Researcher: The target is a SnoaL-like domain-containing protein from Bacteroidota: MAEPFRQYNLKSSIMKDQTKLPATISELVAAQNNYNSTAFAALFTDDAVVHDEGKQHTGIPAIRRWNEAANEKYRTKLETVHFSGDEHEGVLQVLVSGNFDGSPIRLHYNFTFEDSKIKTLKIS

The starting nanobody, numbered sequentially along its chain, is: EVQLQASGGGLVQAGGSLRLSCAASGRTFSTFIMAWFRQAPGKEREFVTAINLNNGYTSYTDSVKGRFTISRDNAKNTVYLEMNSLKPEDTAVYYCATSFSRYFQSNFKASDVDYWGQGTQVTVSS

This is the structural model for those sequences.
């Protein structure tokens, strides 16, 4: 990625390499798997919304608190299966393991992005 | 805002069968678990069975395994409890219940329930 400088691969890396994750998504998965809710929430825009369990969590402080509470209860870890998308939106398929019966379960993380940060996340 | 309507209770002889139903209405998109609890006279309300509506995962308390089956009809937002080989010890008021939680934990308790339906009496005679 160091050469030829940037003209190119930054735009296309999300679209063309289904086995590679965008940097923001890689960082999100790492933050989740380390239970670092501050790092997790920092990947979102100031007005971002997470939709989970029929509820909405708006803004970075609320998203951090939501992630902290979920981590305390379930201690979920993500194993990435597949990512498809571009610089505006994408879907991450994950296996989610944790302190719950029937672990692991396959979920879809549906993203929209703004300036390489997450603007919305819907877990389904 | 979720309403739960349970039906199907009654009197049955030991060894008999009953089918309970629980229809959910209102804002059901927020609920992922439907469950049955029961309460015998003078006892605490106890967990019987649950189904996760997203993936179909089911759980049963030990005393009903092999005799009770929970199932769902997604088109009607309804779950069923098929109770076979009924025993006098199954006599109770049966309550359907729902939870917003996406994940089921084996320590699921009445305090984890977000909405309760009205009960339906099941009486099993000797």

Modeller: All structures and binding effects here are computed, not measured, and may be mistaken.

Researcher: Does the R102→K/Y103→R design hold on to the target more tightly?

Modeller: Seemingly not; its predicted grip loosens. In the binder's CDR3, R102 forms a salt bridge with target D52, hydrogen bonds with E53 and the I123 backbone, and lies against L107. Its neighbour Y103 nestles among target Y74, T76, V96, F100, I105 and L107. The mutant has no reliable placement. Lysine offers fewer hydrogen bonds, and arginine brings charge to a mostly nonpolar patch, so either could be responsible.

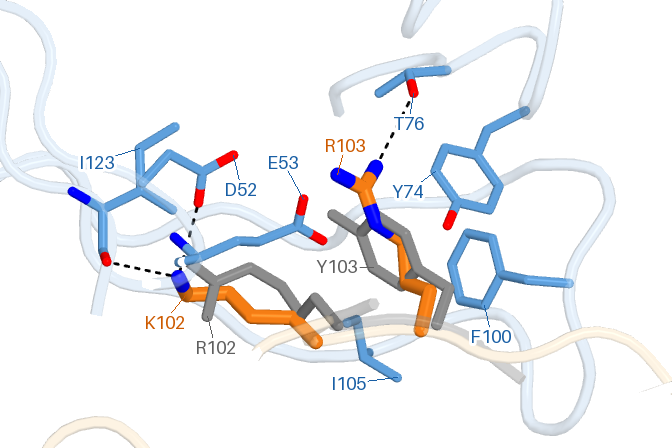
Y103→R/R102→K near target D52, E53, Y74 and F100, with old side chains gray, new ones orange and target residues blue. Each close-up shows one of several predicted models, with close polar atoms joined by dashes; the text counts only contacts that most of the models share.

Researcher: What is the net effect of Y57→L/R102→F on the incumbent?

Modeller: A large predicted loss in binding. Y57, in CDR2, rests on the target loop at D101 and G102. Leucine removes that ring, and phenylalanine cannot reproduce R102's salt bridge to target D52. The binding mode becomes uncertain, and the two effects can't be separated.

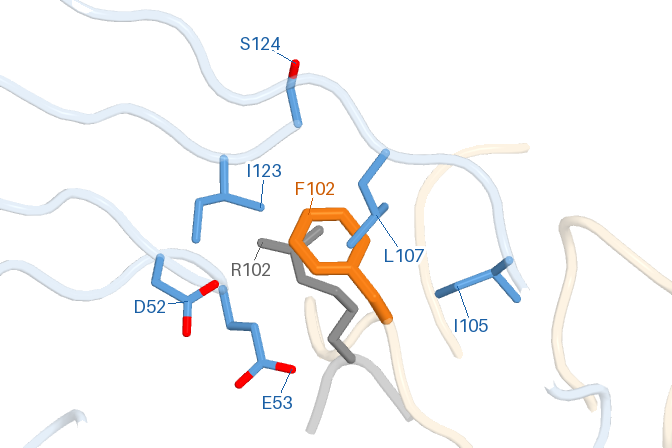
R102→F beside target D52, E53, L107 and I123.

Researcher: What would you expect F104→R to do to binding strength?

Modeller: Probably weaken it greatly. Binder F104 leans on target D101, and their backbones share a hydrogen bond. Arginine might seem a natural partner for aspartate, yet no dependable complex emerges. I infer that this CDR3 position needs nonpolar packing more than an opposite charge.

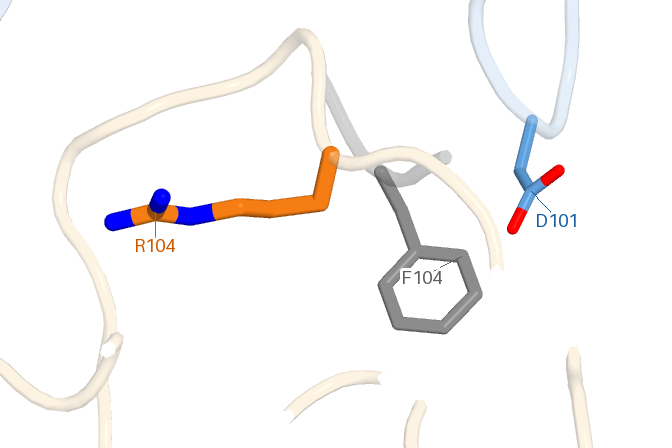
F104→R beside target D101.

Researcher: I'm thinking about S106→R. Worth it?

Modeller: Probably not; binding is predicted to fall. Arginine keeps this CDR3 residue's backbone hydrogen bond to target D101 but adds no salt bridge, and binder Q105 loses its packing on target F100. The longer side chain may unsettle the loop.

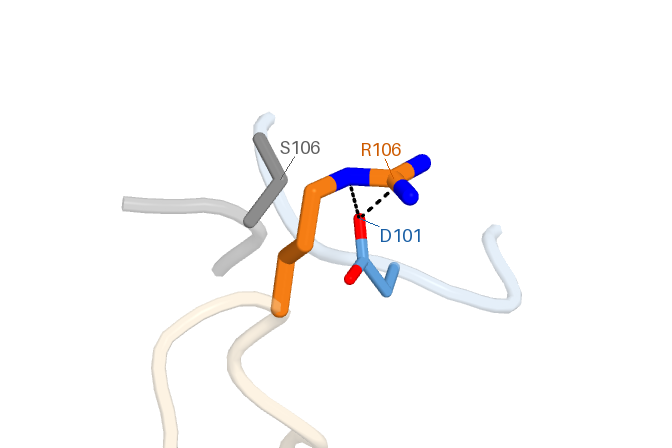
S106→R beside target D101.

Researcher: How does N55→G alter recognition of the target?

Modeller: Predicted recognition is essentially unchanged. Glycine gives up N55's contact from CDR2 to target I105, and binder S106 loses its backbone hydrogen bond to target D101. Neither seems essential here, but nothing is gained, so the incumbent stays.

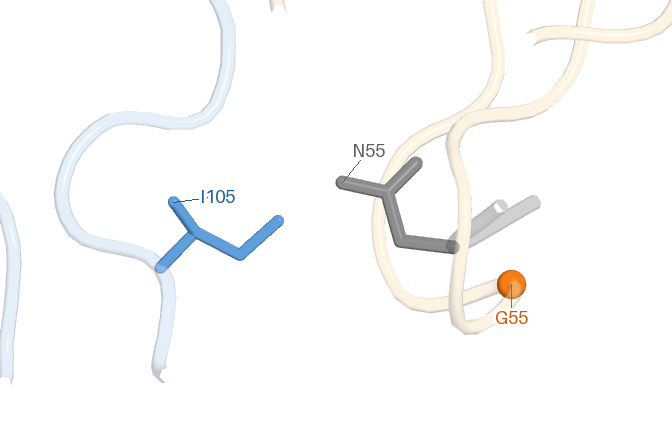
N55→G beside target I105.

Researcher: Does S106→L tighten the hold?

Modeller: Seemingly not; the modelled hold slackens. Leucine only grazes target D101, where serine made a backbone hydrogen bond. Binder Q105 also loses its bonds to the target's K73 and N99 backbones and its packing on F100. As with arginine, bulk here appears to disturb the neighbouring residue.

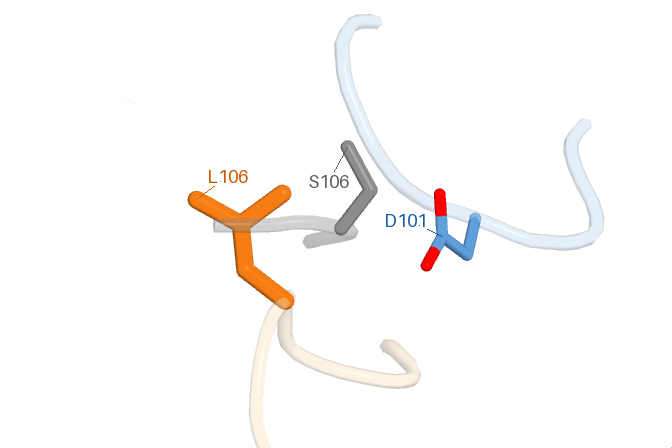
S106→L beside target D101.

Researcher: What is the net effect of Q105→A?

Modeller: A net loss in predicted binding. Glutamine reaches from CDR3 to bond with the backbones of target K73 and N99, while lying against K73, Y74 and F100. Alanine merely brushes this area, apparently with nothing to compensate.

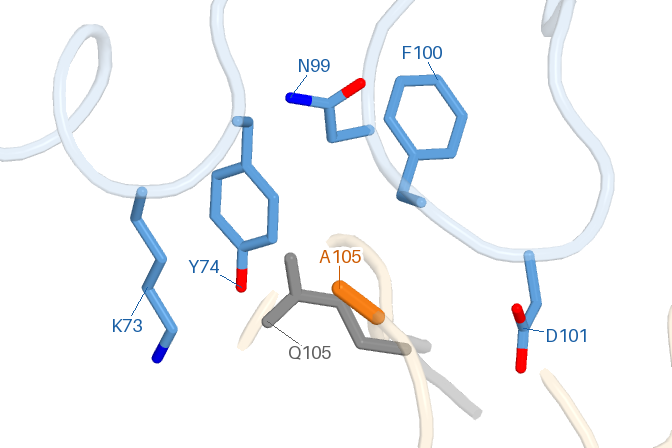
Q105→A near target K73, Y74, N99, F100 and D101.

Researcher: What do you expect from R102→A/F104→K?

Modeller: Probably much weaker binding. Alanine strips away the side chain that pairs with target D52, while lysine puts a charge where the ring lay on target D101, echoing F104→R. There is no trustworthy pose, and either mutation might suffice to cause that.

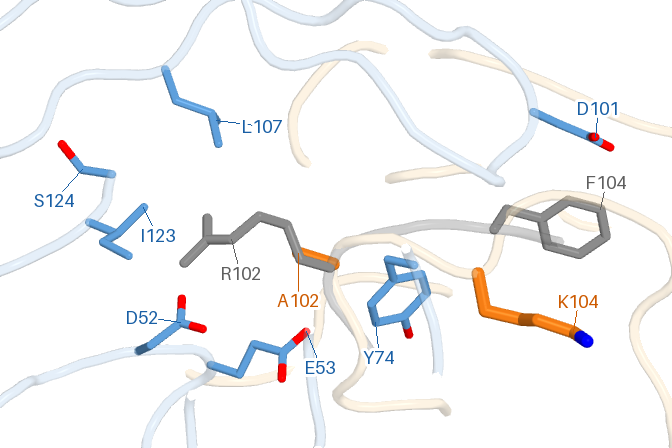
R102→A/F104→K, laid onto the earlier design's pose, near target D52, E53, D101 and I123.

Researcher: Is F104→L/Q105→P worth making?

Modeller: Probably, yes. A gain in binding is predicted, and this becomes the incumbent. Leucine preserves both the packing and the backbone bond with target D101. Proline surrenders glutamine's hydrogen bonds, only skimming target K73, Y74 and D101, and binder Y103 slips off target L107. However, binder S101 gains a hydrogen bond to target Y74, and binder S106 now bonds to target D101 through its side chain instead of its backbone. Proline may stiffen CDR3 in a useful shape, as alanine would not, though leucine could equally contribute.

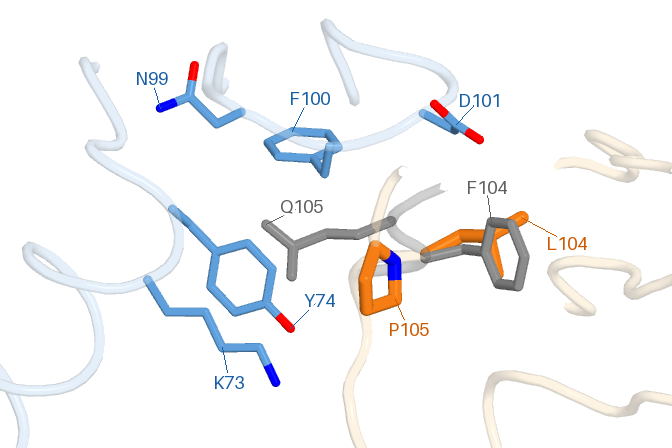
Q105→P/F104→L near target K73, Y74, N99, F100 and D101.

Researcher: How does N54→I affect recognition?

Modeller: Recognition is predicted to improve, so it is carried forward. The CDR2 asparagine had no persistent contact, whereas isoleucine settles against target L107, and binder N55 regains contact with target I105. A hydrophobic side chain plausibly helps by covering these nonpolar strand residues.

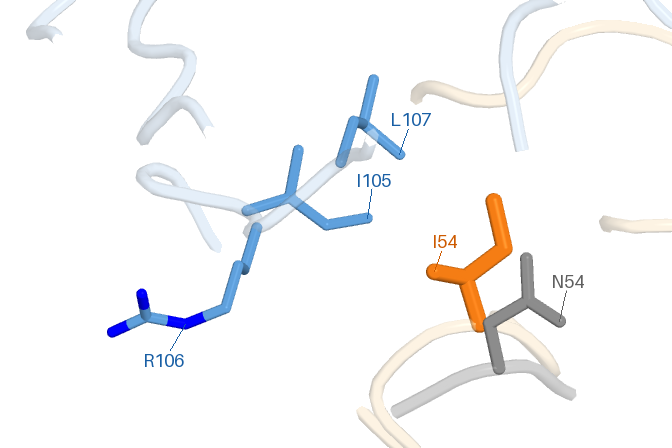
N54→I beside target I105, R106 and L107.

Researcher: Does Y103→R/L104→V grip more tightly?

Modeller: Seemingly not; the predicted grip is far looser, with no convincing placement. The binder loses the ring that sat among target Y74, T76, V96, F100 and I105, and valine shortens the side chain lying on target D101. I suspect the charge in that nonpolar patch, but Y103→R never appears alone.

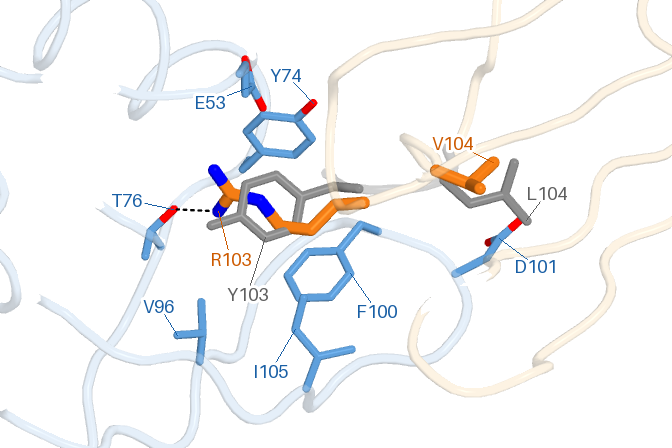
Y103→R/L104→V near target Y74, V96, F100, D101 and I105.

Researcher: What is the net effect of S30→L/F108→M?

Modeller: A net gain in predicted binding, and both join the incumbent. In CDR1, serine hardly reached target E53 and G54, while leucine packs on G54, where the lack of a side chain may let it lie close. Binder position 108, in CDR3, makes no lasting contact either way. Leucine is the more visible explanation, but an indirect effect of methionine remains possible.

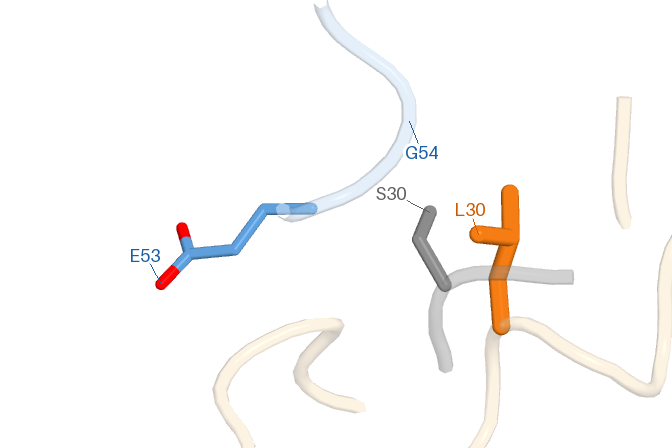
S30→L beside target E53 and G54.

Researcher: What would T31→V/A110→P do to binding strength?

Modeller: Probably nothing. Neither binder position, in CDR1 and CDR3 respectively, steadily engages the target before or after, which fits the flat prediction. Neither mutation is kept.

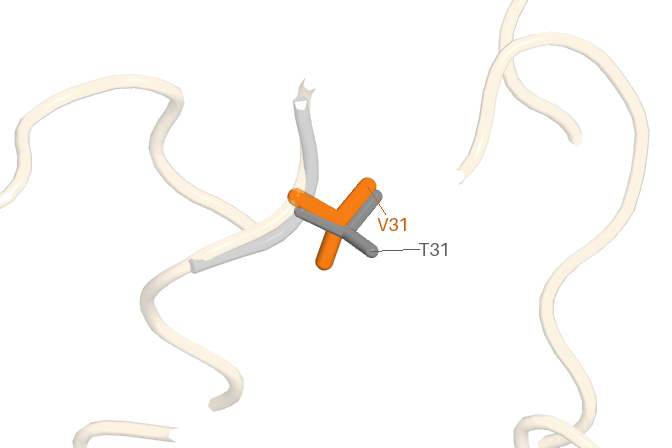
T31→V, with no target residue close enough to be drawn.

Researcher: I'm considering I54→N/S106→A. Worth it?

Modeller: Probably not; a drop in binding is predicted. Asparagine abandons isoleucine's packing on target I105 and L107, and alanine lacks the hydroxyl that bonded to target D101. Binder N55 loses its contacts with target G102 and I105. Around target E53, binder F100 lets go while binder F32 and R102 gain contacts, seemingly too little to compensate. The result agrees with the earlier benefit of I54, leaving alanine's share unclear.

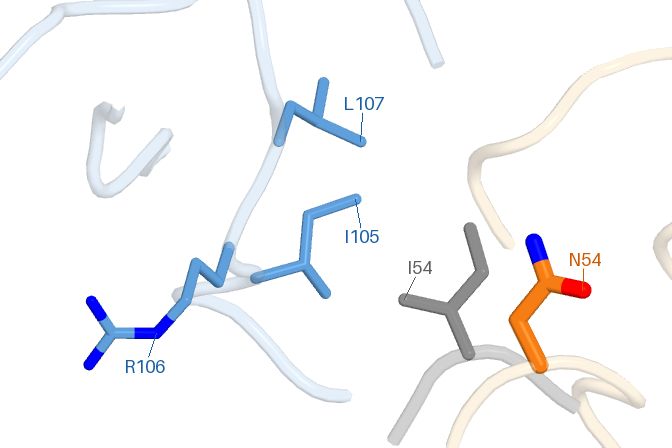
I54→N beside target I105, R106 and L107.

Researcher: How does Y57→E/F100→M change recognition?

Modeller: Predicted recognition worsens sharply, and the binder finds no well-defined position. Its Y57 lay on target D101 and G102, and its F100, in CDR3, on target E53. Glutamate could be repelled by D101, and methionine lacks the flat aromatic face, so both are suspects.

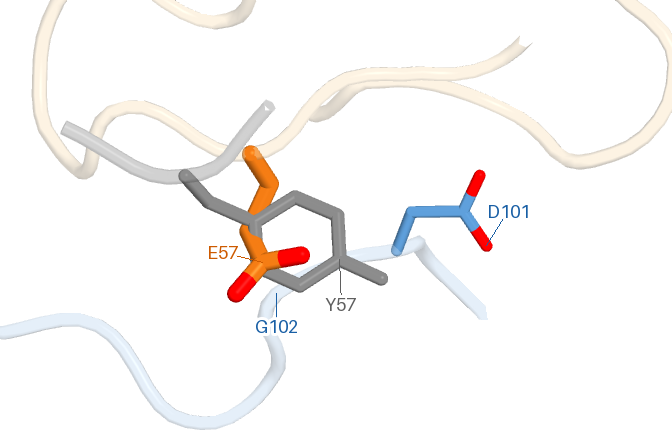
Y57→E beside target D101 and G102.

Researcher: Does L104→Y/D112→E hold on more tightly?

Modeller: Seemingly not; the computed hold is much weaker, with no credible pose. Binder L104 packed on target D101, and D112, in CDR3, formed a salt bridge with target K73. Tyrosine's hydroxyl or glutamate's extra length might not fit. Still, phenylalanine was tolerated at 104 and the charge at 112 is preserved, so the contacts don't explain a loss this large.

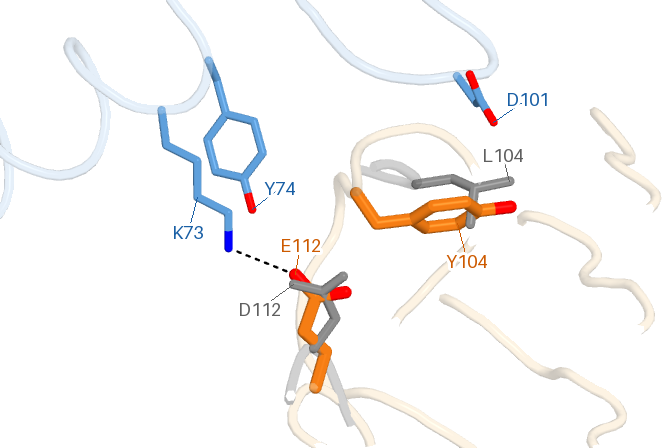
L104→Y/D112→E near target K73, Y74 and D101.

Researcher: Which design comes out best overall?

Modeller: The one carrying S30→L/N54→I/F104→L/Q105→P/F108→M. It has a confidently modelled interface and is predicted to bind far better than the start.

Its sequence is: EVQLQASGGGLVQAGGSLRLSCAASGRTFLTFIMAWFRQAPGKEREFVTAINLINGYTSYTDSVKGRFTISRDNAKNTVYLEMNSLKPEDTAVYYCATSFSRYLPSNMKASDVDYWGQGTQVTVSS

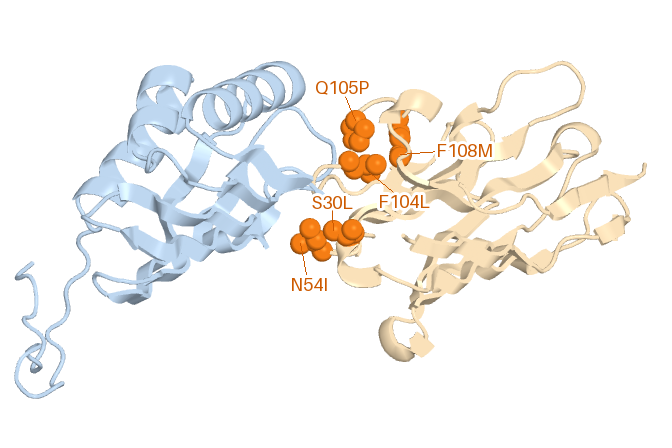
The final complex, with the target pale blue, the binder pale orange and side chains that differ from the start as orange spheres.

Researcher: What does this target want from a binder?

Modeller: The predictions favor a CDR3 with arginine at 102 to pair with target D52, and tyrosine at 103 to fill the patch around target Y74, V96, F100 and I105. Both were only changed in pairs, so their individual importance is inferred. At binder 104 they favor leucine or phenylalanine against target D101, with proline at 105 when accompanied by that leucine. Small serines at binder 101 and 106 supply hydrogen bonds to target Y74 and D101.

Around that core, they favor hydrophobic I54 over target I105 and L107, and probably L30 against target G54. They also support keeping the binder's aromatic Y57 and F100, and its D112 opposite target K73, again on evidence from paired mutations.

They disfavor positive charge at binder 104 and probably 103, bulk at 106, alanine at 105 and, tentatively, an acid at 57. In these models, target D101 is better met with packing and hydrogen bonds than with an added positive charge.